Target: thioredoxin-like fold domain-containing protein from a Clostridia bacterium.

Target sequence: MTKKVLIEMFTLDSAGCAPCTYAKEAVENARDEIDGEIEIVEHKIKDKAAVKLMRERGVSKIPTICINGDIVYESIIPPEDELIAEIKKRLEA

Starting nanobody, numbered sequentially along its chain: QVQLQESGGGLVQAGGSLRLSCAVSGITVSDAIMYWYRQAPGKQRELVAIIDPEDWEFYADSAKGRFTISRDNTKNTVYLQMDNLKPEDTAVYYCNANDDYGDYWGQGTQVTVSS

In silico complex, binder last:
């Protein structure tokens, strides 16, 4: 039985959001350092479904990183080692 | 046919206020997700504010505490109240609507904030 971690990012349209780009890079880099099943989904706020999900989850900042449905980082790009630690906790739980 | 018509832009001194309006026809603003965007010269368009059918409001960090999105369902109109304006708020401001059927844009209204 392999635990799976879902990472969801709530972002602005990619062309105009440098913090959103940095968040994407941080998440992708952390995944590349971890041996485990990690799925990354980007919710762009021009998409109606993304806005509905932001409302339902209580997302109030962009970019926001959710891990397994929990808001973990709001308008903050975590250091790679902290993000890796958060992901590993969920892979092992 | 869906039409969005922005108005209320103009020239204002730093520290001043403006209220933008977006008159909408062809859809009901209370059934759509309504957005304000802006685009400054040489920059990409950026989100300013959202209001959804449940009256949930979202603001970009640059707008929080200074700008307020609202709507008047009887006039089918969305507003952006902009207070404590700064020169960096200078941009063309666009009204945008999204529903199950389409993504609709106004032509924009110019806001110029002088220092």
């Amino acid at each position: 039985m392999t635990k799976k971690v879902l990472i969801e990012m709530f972002t602005l349209d990619s062309a105009g959001c440098a913090p959103c780009t940095y968040a994407k890079e941080a998440v992708e880099n952390a995944r590349d350092e971890i041996d485990g099943e990690i799925e990354i989904v980007e919710h762009k706020i021009k998409d109606k479904a993304a806005v509905k999900l932001m409302r339902e989850r209580g997302v109030s900042k962009i970019p926001t990183i959710c891990i397994n449905g929990d808001i973990v980082y709001e308008s903050i790009i975590p250091p790679e080692d902290e993000l890796i630690a958060e992901i590993k906790k969920r892979l092992e739980a | 046919q869906v039409q969005l018509q922005e108005s209320g832009g103009g020239l204002v001194q730093a520290g001043g206020s403006l209220r933008l309006s977006c008159a909408v026809s062809g859809i009901t603003v209370s059934d759509a997700i309504m957005y304000w965007y802006r685009q400054a010269p040489g920059k990409q368009r950026e989100l300013v504010a959202i209001i959804d059918p449940e009256d949930w409001e979202f603001y970009a960090d640059s707008a929080k505490g200074r700008f307020t999105i609202s709507r008047d369902n009887t006039k089918n109109t969305v507003y952006l109240q902009m207070d404590n304006l700064k020169p960096e708020d200078t941009a063309v401001y666009y009204c945008n609507a999204n529903d199950d059927y389409g993504d609709y844009w106004g032509q924009g209204t110019q806001v110029t904030v002088s220092s």

All structures and binding effects described here are computed predictions, not measurements.

## Step 1: D99E

Q: With the starting nanobody as the reference, what does the CDR3 substitution D99E do?

A: The prediction is about the same, so the reference stays. D99 only grazes target K48, and the longer glutamate finds no steady partner. Binder I50 newly meets target I45, without evident benefit.

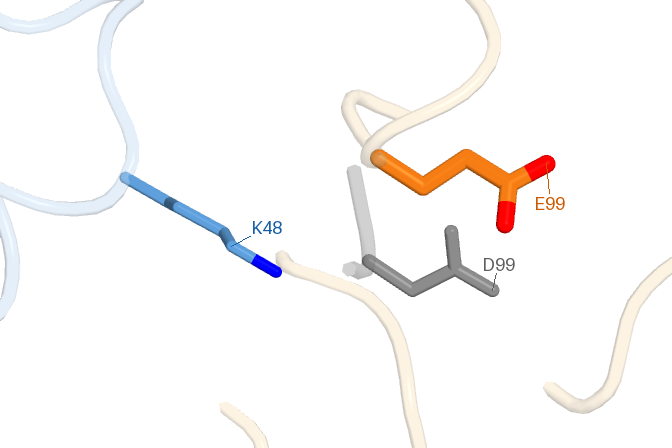
D99E beside target K48, with the old side chain in gray, the new one in orange and the target in blue. These views use one predicted model apiece and draw its polar contacts as dashes; the description keeps to bonds found in a majority of the models.

## Step 2: D52E/E54W

Q: How does D52E/E54W in CDR2 fare?

A: It comes out behind in the prediction and is dropped. In the reference, D52 forms a salt bridge with target R55, and E54 rests against the same arginine. The variant cannot be placed reliably, so either the longer acid or the bulky tryptophan could be responsible.

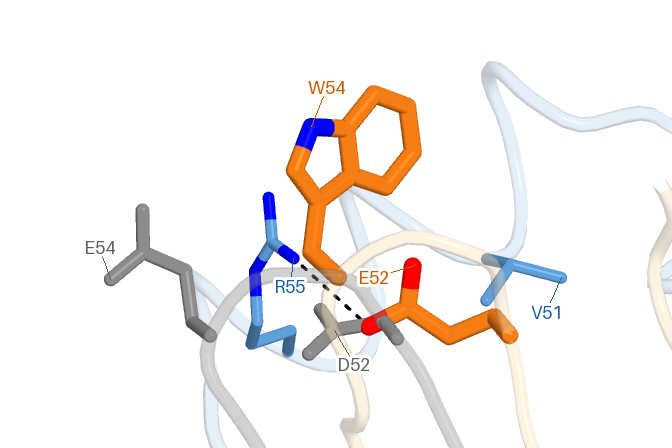
D52E/E54W with target V51 and R55.

## Step 3: E54D/W56F

Q: What follows from shrinking two CDR2 side chains with E54D/W56F?

A: The calculation is essentially indifferent, and neither is kept. F56 covers target V51, M54 and R55 as tryptophan did, while the shorter D54 hardly reaches R55. New packing appears against target G16, I45 and K61, but binder D100 loses its salt bridge to target K48.

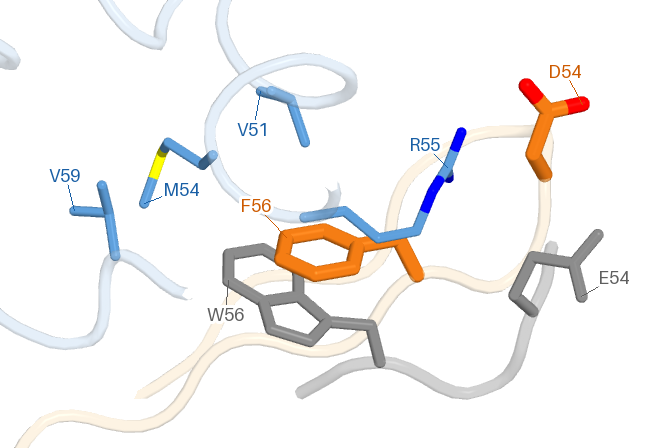
E54D/W56F with target V51, M54, R55 and V59.

## Step 4: W56F

Q: What does W56F do alone?

A: The predicted effect is neutral, leaving the reference unchanged. Both rings lie against target V51, M54 and R55, suggesting that a single aromatic ring is enough for this patch.

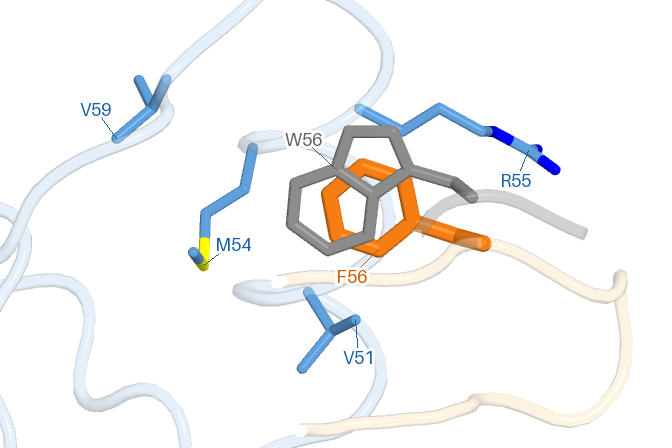
W56F with target V51, M54, R55 and V59.

## Step 5: F58L

Q: How does the model respond to F58L in CDR2?

A: It comes out about level, and F58 stays. Phenylalanine spans target M54, S60, K61 and I62, whereas leucine reaches only S60, and binder K64 loses its hydrogen bond to that serine's backbone. New contacts may compensate, including a backbone hydrogen bond between binder L47 and target G16.

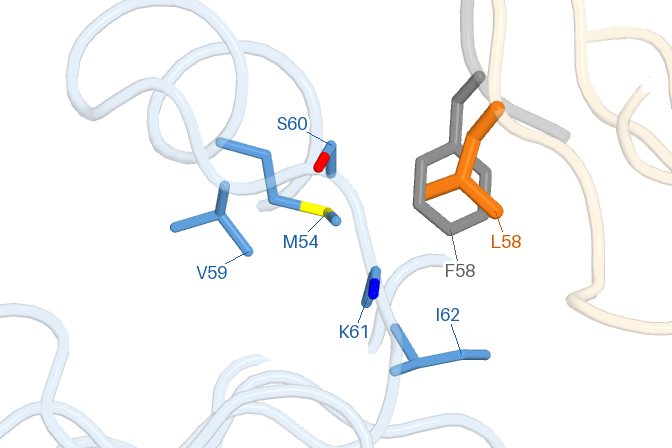
F58L with target M54, S60, K61 and I62.

## Step 6: N96Y

Q: What is the effect of N96Y in CDR3?

A: It is computed to be roughly neutral and is not adopted. Tyrosine trades asparagine's hydrogen bond to target K46 for packing against it. Elsewhere, binder N98 gains a hydrogen bond to the target backbone while binder K64 loses one.

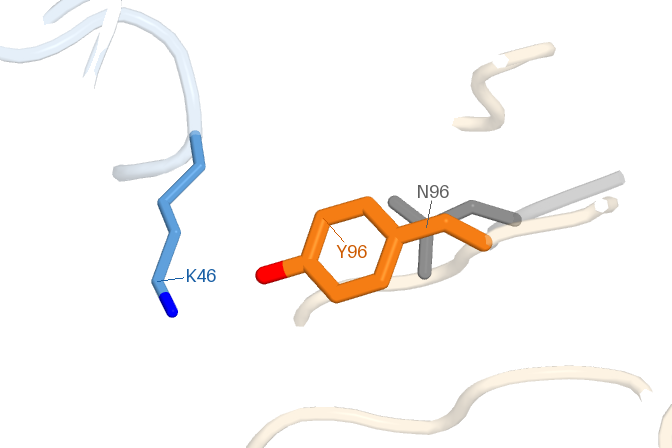
N96Y beside target K46.

## Step 7: I50V/W56Y

Q: Where does the CDR2 pair I50V/W56Y land?

A: It comes out ahead in the prediction and becomes the reference. Y56 retains the packing against target V51, M54 and R55 and adds a hydrogen bond to the V59 backbone. V50 settles against target I45, which I50 only brushed. Binder F58 also reaches I45, and binder Y35 hydrogen-bonds to the target K46 backbone. Since W56F was neutral, the tyrosine hydroxyl is a plausible contributor, but neither substitution is tested alone.

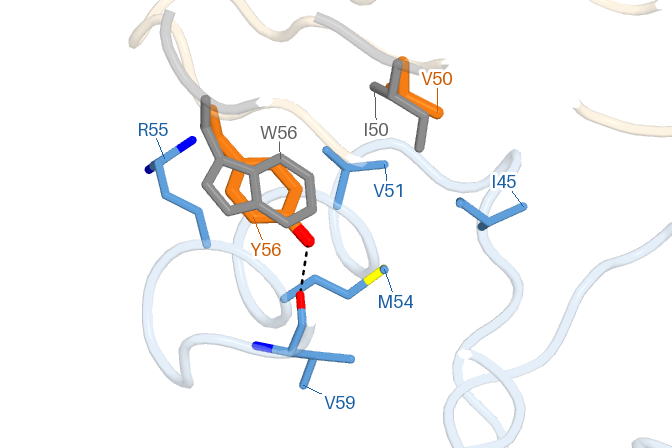
I50V/W56Y with target I45, V51, M54, R55 and V59.

## Step 8: E54Y

Q: What happens when E54Y replaces a CDR2 acid with a ring?

A: The modelled interface holds about steady, and E54 is retained. Either side chain leans on target R55, so a negative charge appears dispensable here.

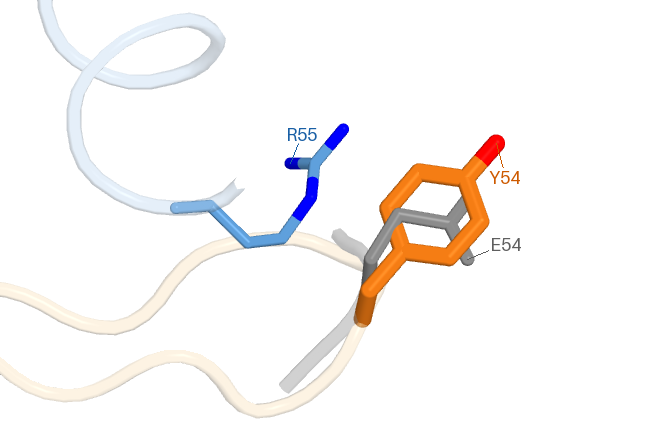
E54Y beside target R55.

## Step 9: Y56S/F58P

Q: How does the calculation treat Y56S/F58P in CDR2?

A: The pair is strongly disfavored and is discarded. The two rings covered target I45, V51, M54, R55 and S60 through I62; without them, no dependable binding arrangement emerges. Lost nonpolar surface is a likely cause, and proline may also distort the backbone.

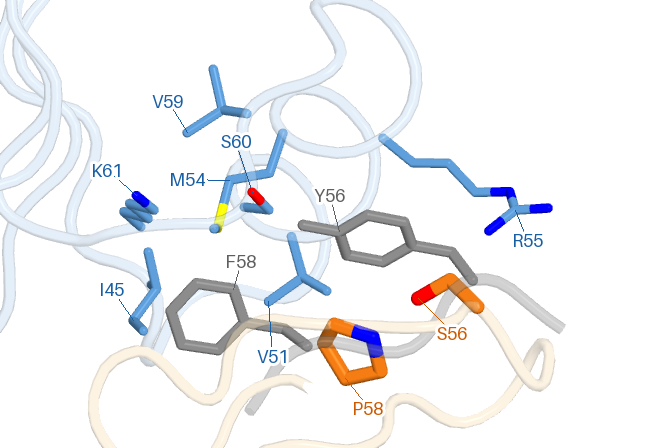
Y56S/F58P with target I45, V51, M54, R55 and V59 through K61.

## Step 10: D31E/D103Q

Q: What comes of D31E/D103Q, in CDR1 and CDR3 respectively?

A: The predicted effect is negative, so both aspartates stay. D103 forms a salt bridge with target K46, which neutral glutamine scarcely contacts. E31 gives up a faint contact with target K48, and binder Y35 loses its hydrogen bond to the K46 backbone. The missing charge pair seems the likeliest cause, though it is not isolated.

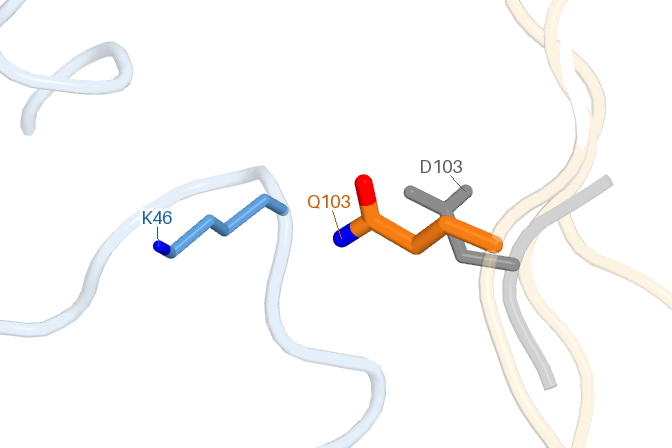
D103Q beside target K46.

## Step 11: Y56L/Y59W

Q: How does Y56L/Y59W in CDR2 compare with the reference?

A: It falls far behind in the prediction and is set aside. The model cannot settle on a complex. Binder Y59 had no steady target contact, whereas Y56 supplied ring packing and a hydrogen bond to the target V59 backbone. That points toward the leucine, without clearing the tryptophan.

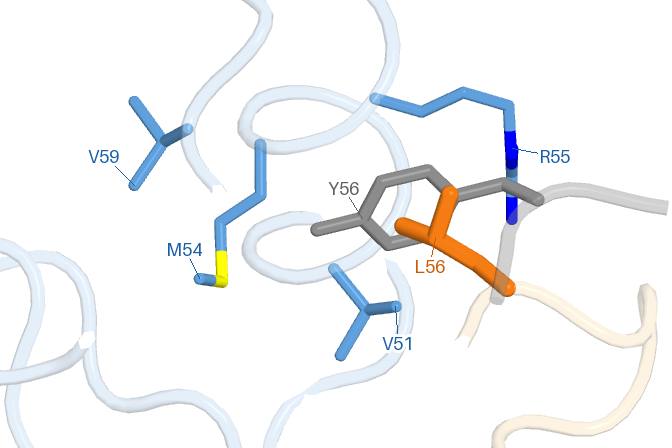
Y56L with target V51, M54, R55 and V59.

## Step 12: N98L

Q: What does the polar-to-nonpolar substitution N98L do in CDR3?

A: The modelled interface improves, and this design becomes the reference. N98 hydrogen-bonded to the target K46 backbone; leucine instead lies against target D47 and K48. Binder Y35 likewise exchanges its hydrogen bond for packing against target I45. Covering the carbon-rich parts of these residues apparently outweighs the lost polar contacts.

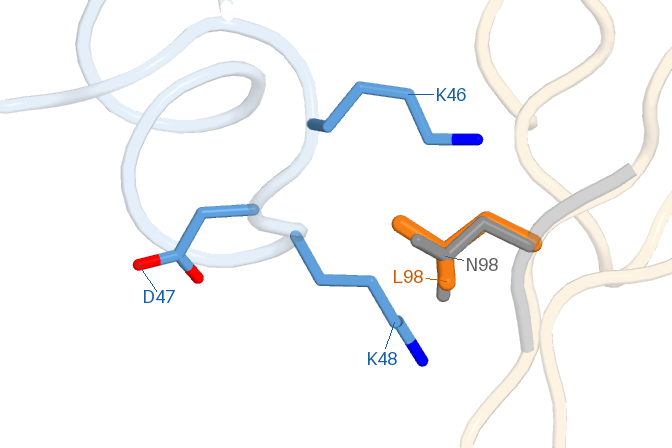
N98L with target K46, D47 and K48.

## Step 13: E54D/F58Y

Q: What results from E54D/F58Y in CDR2?

A: It is computed to be highly unfavorable and is not kept. D54 adds a salt bridge to its packing with target R55, but Y58 loses target K61 while retaining M54, S60 and I62. Binder D52 and L98 also lose some packing. Because E54D was tolerated in step 3, the added hydroxyl at position 58 is the stronger suspect, perhaps fitting poorly among nonpolar neighbors.

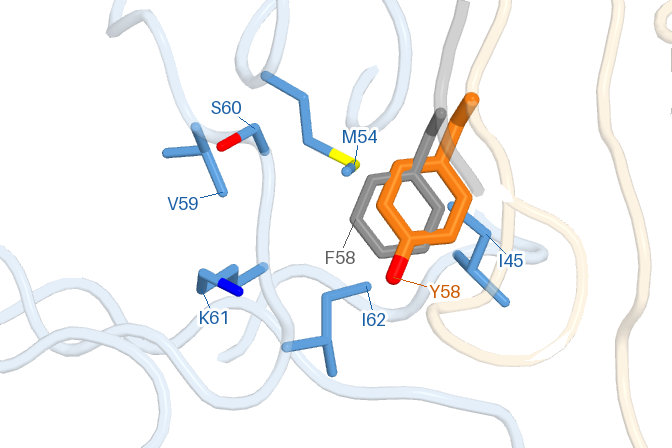
F58Y with target I45, M54, S60, K61 and I62.

## Step 14: Y56V

Q: How does the single CDR2 substitution Y56V fare?

A: The calculation heavily disfavors it, so Y56 remains. No trustworthy placement on the target is found. A short, branched valine probably cannot span target V51, M54 and R55, and it has no hydroxyl to offer the V59 backbone.

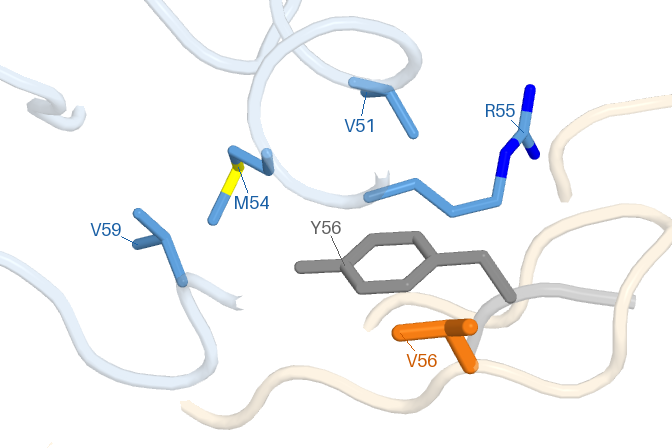
Y56V with target V51, M54, R55 and V59.

## Step 15: Y56W/D103T

Q: What does Y56W/D103T, spanning CDR2 and CDR3, do?

A: The modelled interface deteriorates, and the reference stands. W56 preserves tyrosine's packing but not its hydrogen bond. T103 loses the salt bridge to target K46, and binder Y37 and N96 also lose hold of that lysine. Either substitution could contribute.

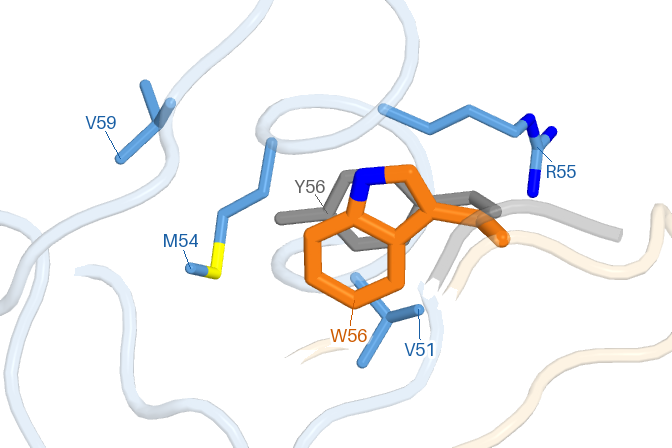
Y56W with target V51, M54, R55 and V59.

## Step 16: Y59W/L98V

Q: What is the outcome of Y59W/L98V, in CDR2 and CDR3?

A: The predicted effect is strongly negative, and both are dropped. Valine contacts target K46 in place of leucine's D47 and K48. W59 makes a backbone hydrogen bond with target S60, which Y59 only skimmed. Binder V50 and D52 lose packing against target I45 and R55 as other contacts form, suggesting a shifted fit that cannot be assigned to one substitution.

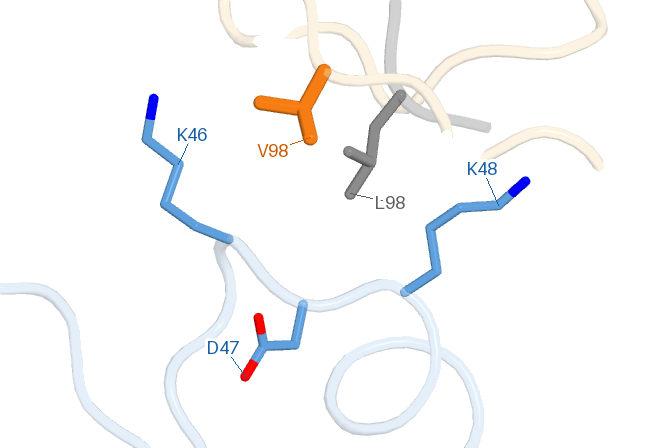
L98V with target K46, D47 and K48.

## Step 17: D52E/D103G

Q: How does replacing aspartates in CDR2 and CDR3 with D52E/D103G turn out?

A: It comes out far behind in the prediction and is rejected. The aspartates formed salt bridges with target R55 and K46 respectively, and the variant yields no reliable complex. Glycine removes one charge, while glutamate may misplace the other.

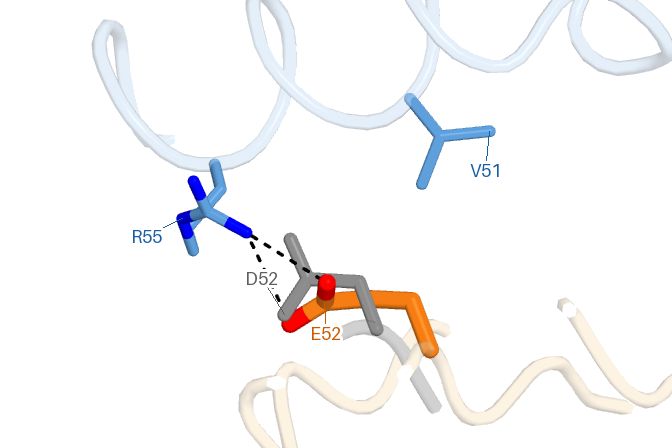
D52E with target V51 and R55.

## Step 18: V29I/I33V

Q: What does V29I/I33V do in CDR1?

A: It is favored by the calculation and becomes the reference. Position 29 has no steady target contact either way, and V33 meets target K48 and V51 as isoleucine did. Binder D31 gains a backbone hydrogen bond to target K48 and binder V50 reaches target V51, while binder Y37 leaves target K46. The loop may sit more snugly, but the direct contacts do not explain the gain.

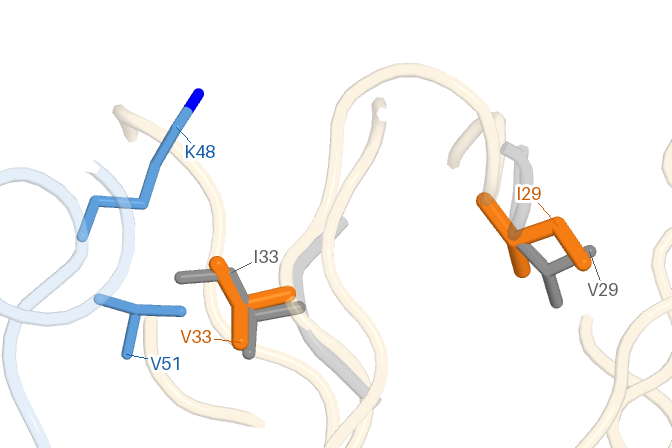
V29I/I33V with target K48 and V51.

## The resulting design

The best design overall carries V29I/I33V/I50V/W56Y/N98L. It comes out far ahead of the starting nanobody in the prediction, with moderate confidence in the modelled interface.

Final sequence: QVQLQESGGGLVQAGGSLRLSCAVSGITISDAVMYWYRQAPGKQRELVAVIDPEDYEFYADSAKGRFTISRDNTKNTVYLQMDNLKPEDTAVYYCNALDDYGDYWGQGTQVTVSS

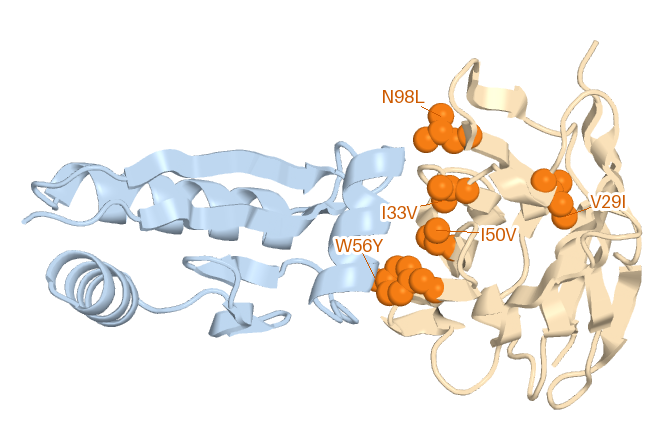
The whole final complex, with the target in pale blue, the binder in pale orange and side chains that differ from the start as orange spheres.

## What this target wants

The predictions favor an aromatic ring at binder position 56, lying over target V51, M54 and R55; tyrosine also reaches the V59 backbone. Binder position 58 suits nonpolar phenylalanine, with leucine tolerated. Leucine is favored at binder position 98, beside target D47. Valines at binder positions 33 and 50 fit against target I45, K48 and V51, although each arrived with a second substitution.

Around this packing, binder D52, D100 and D103 pair with target R55, K48 and K46 respectively. Binder positions 54, 96 and 99 tolerate some variation.

The predictions argue against small or aliphatic residues at binder position 56. On the evidence of paired substitutions only, they also discourage D52E, F58Y, F58P, Y59W, L98V and removing the charge at D103.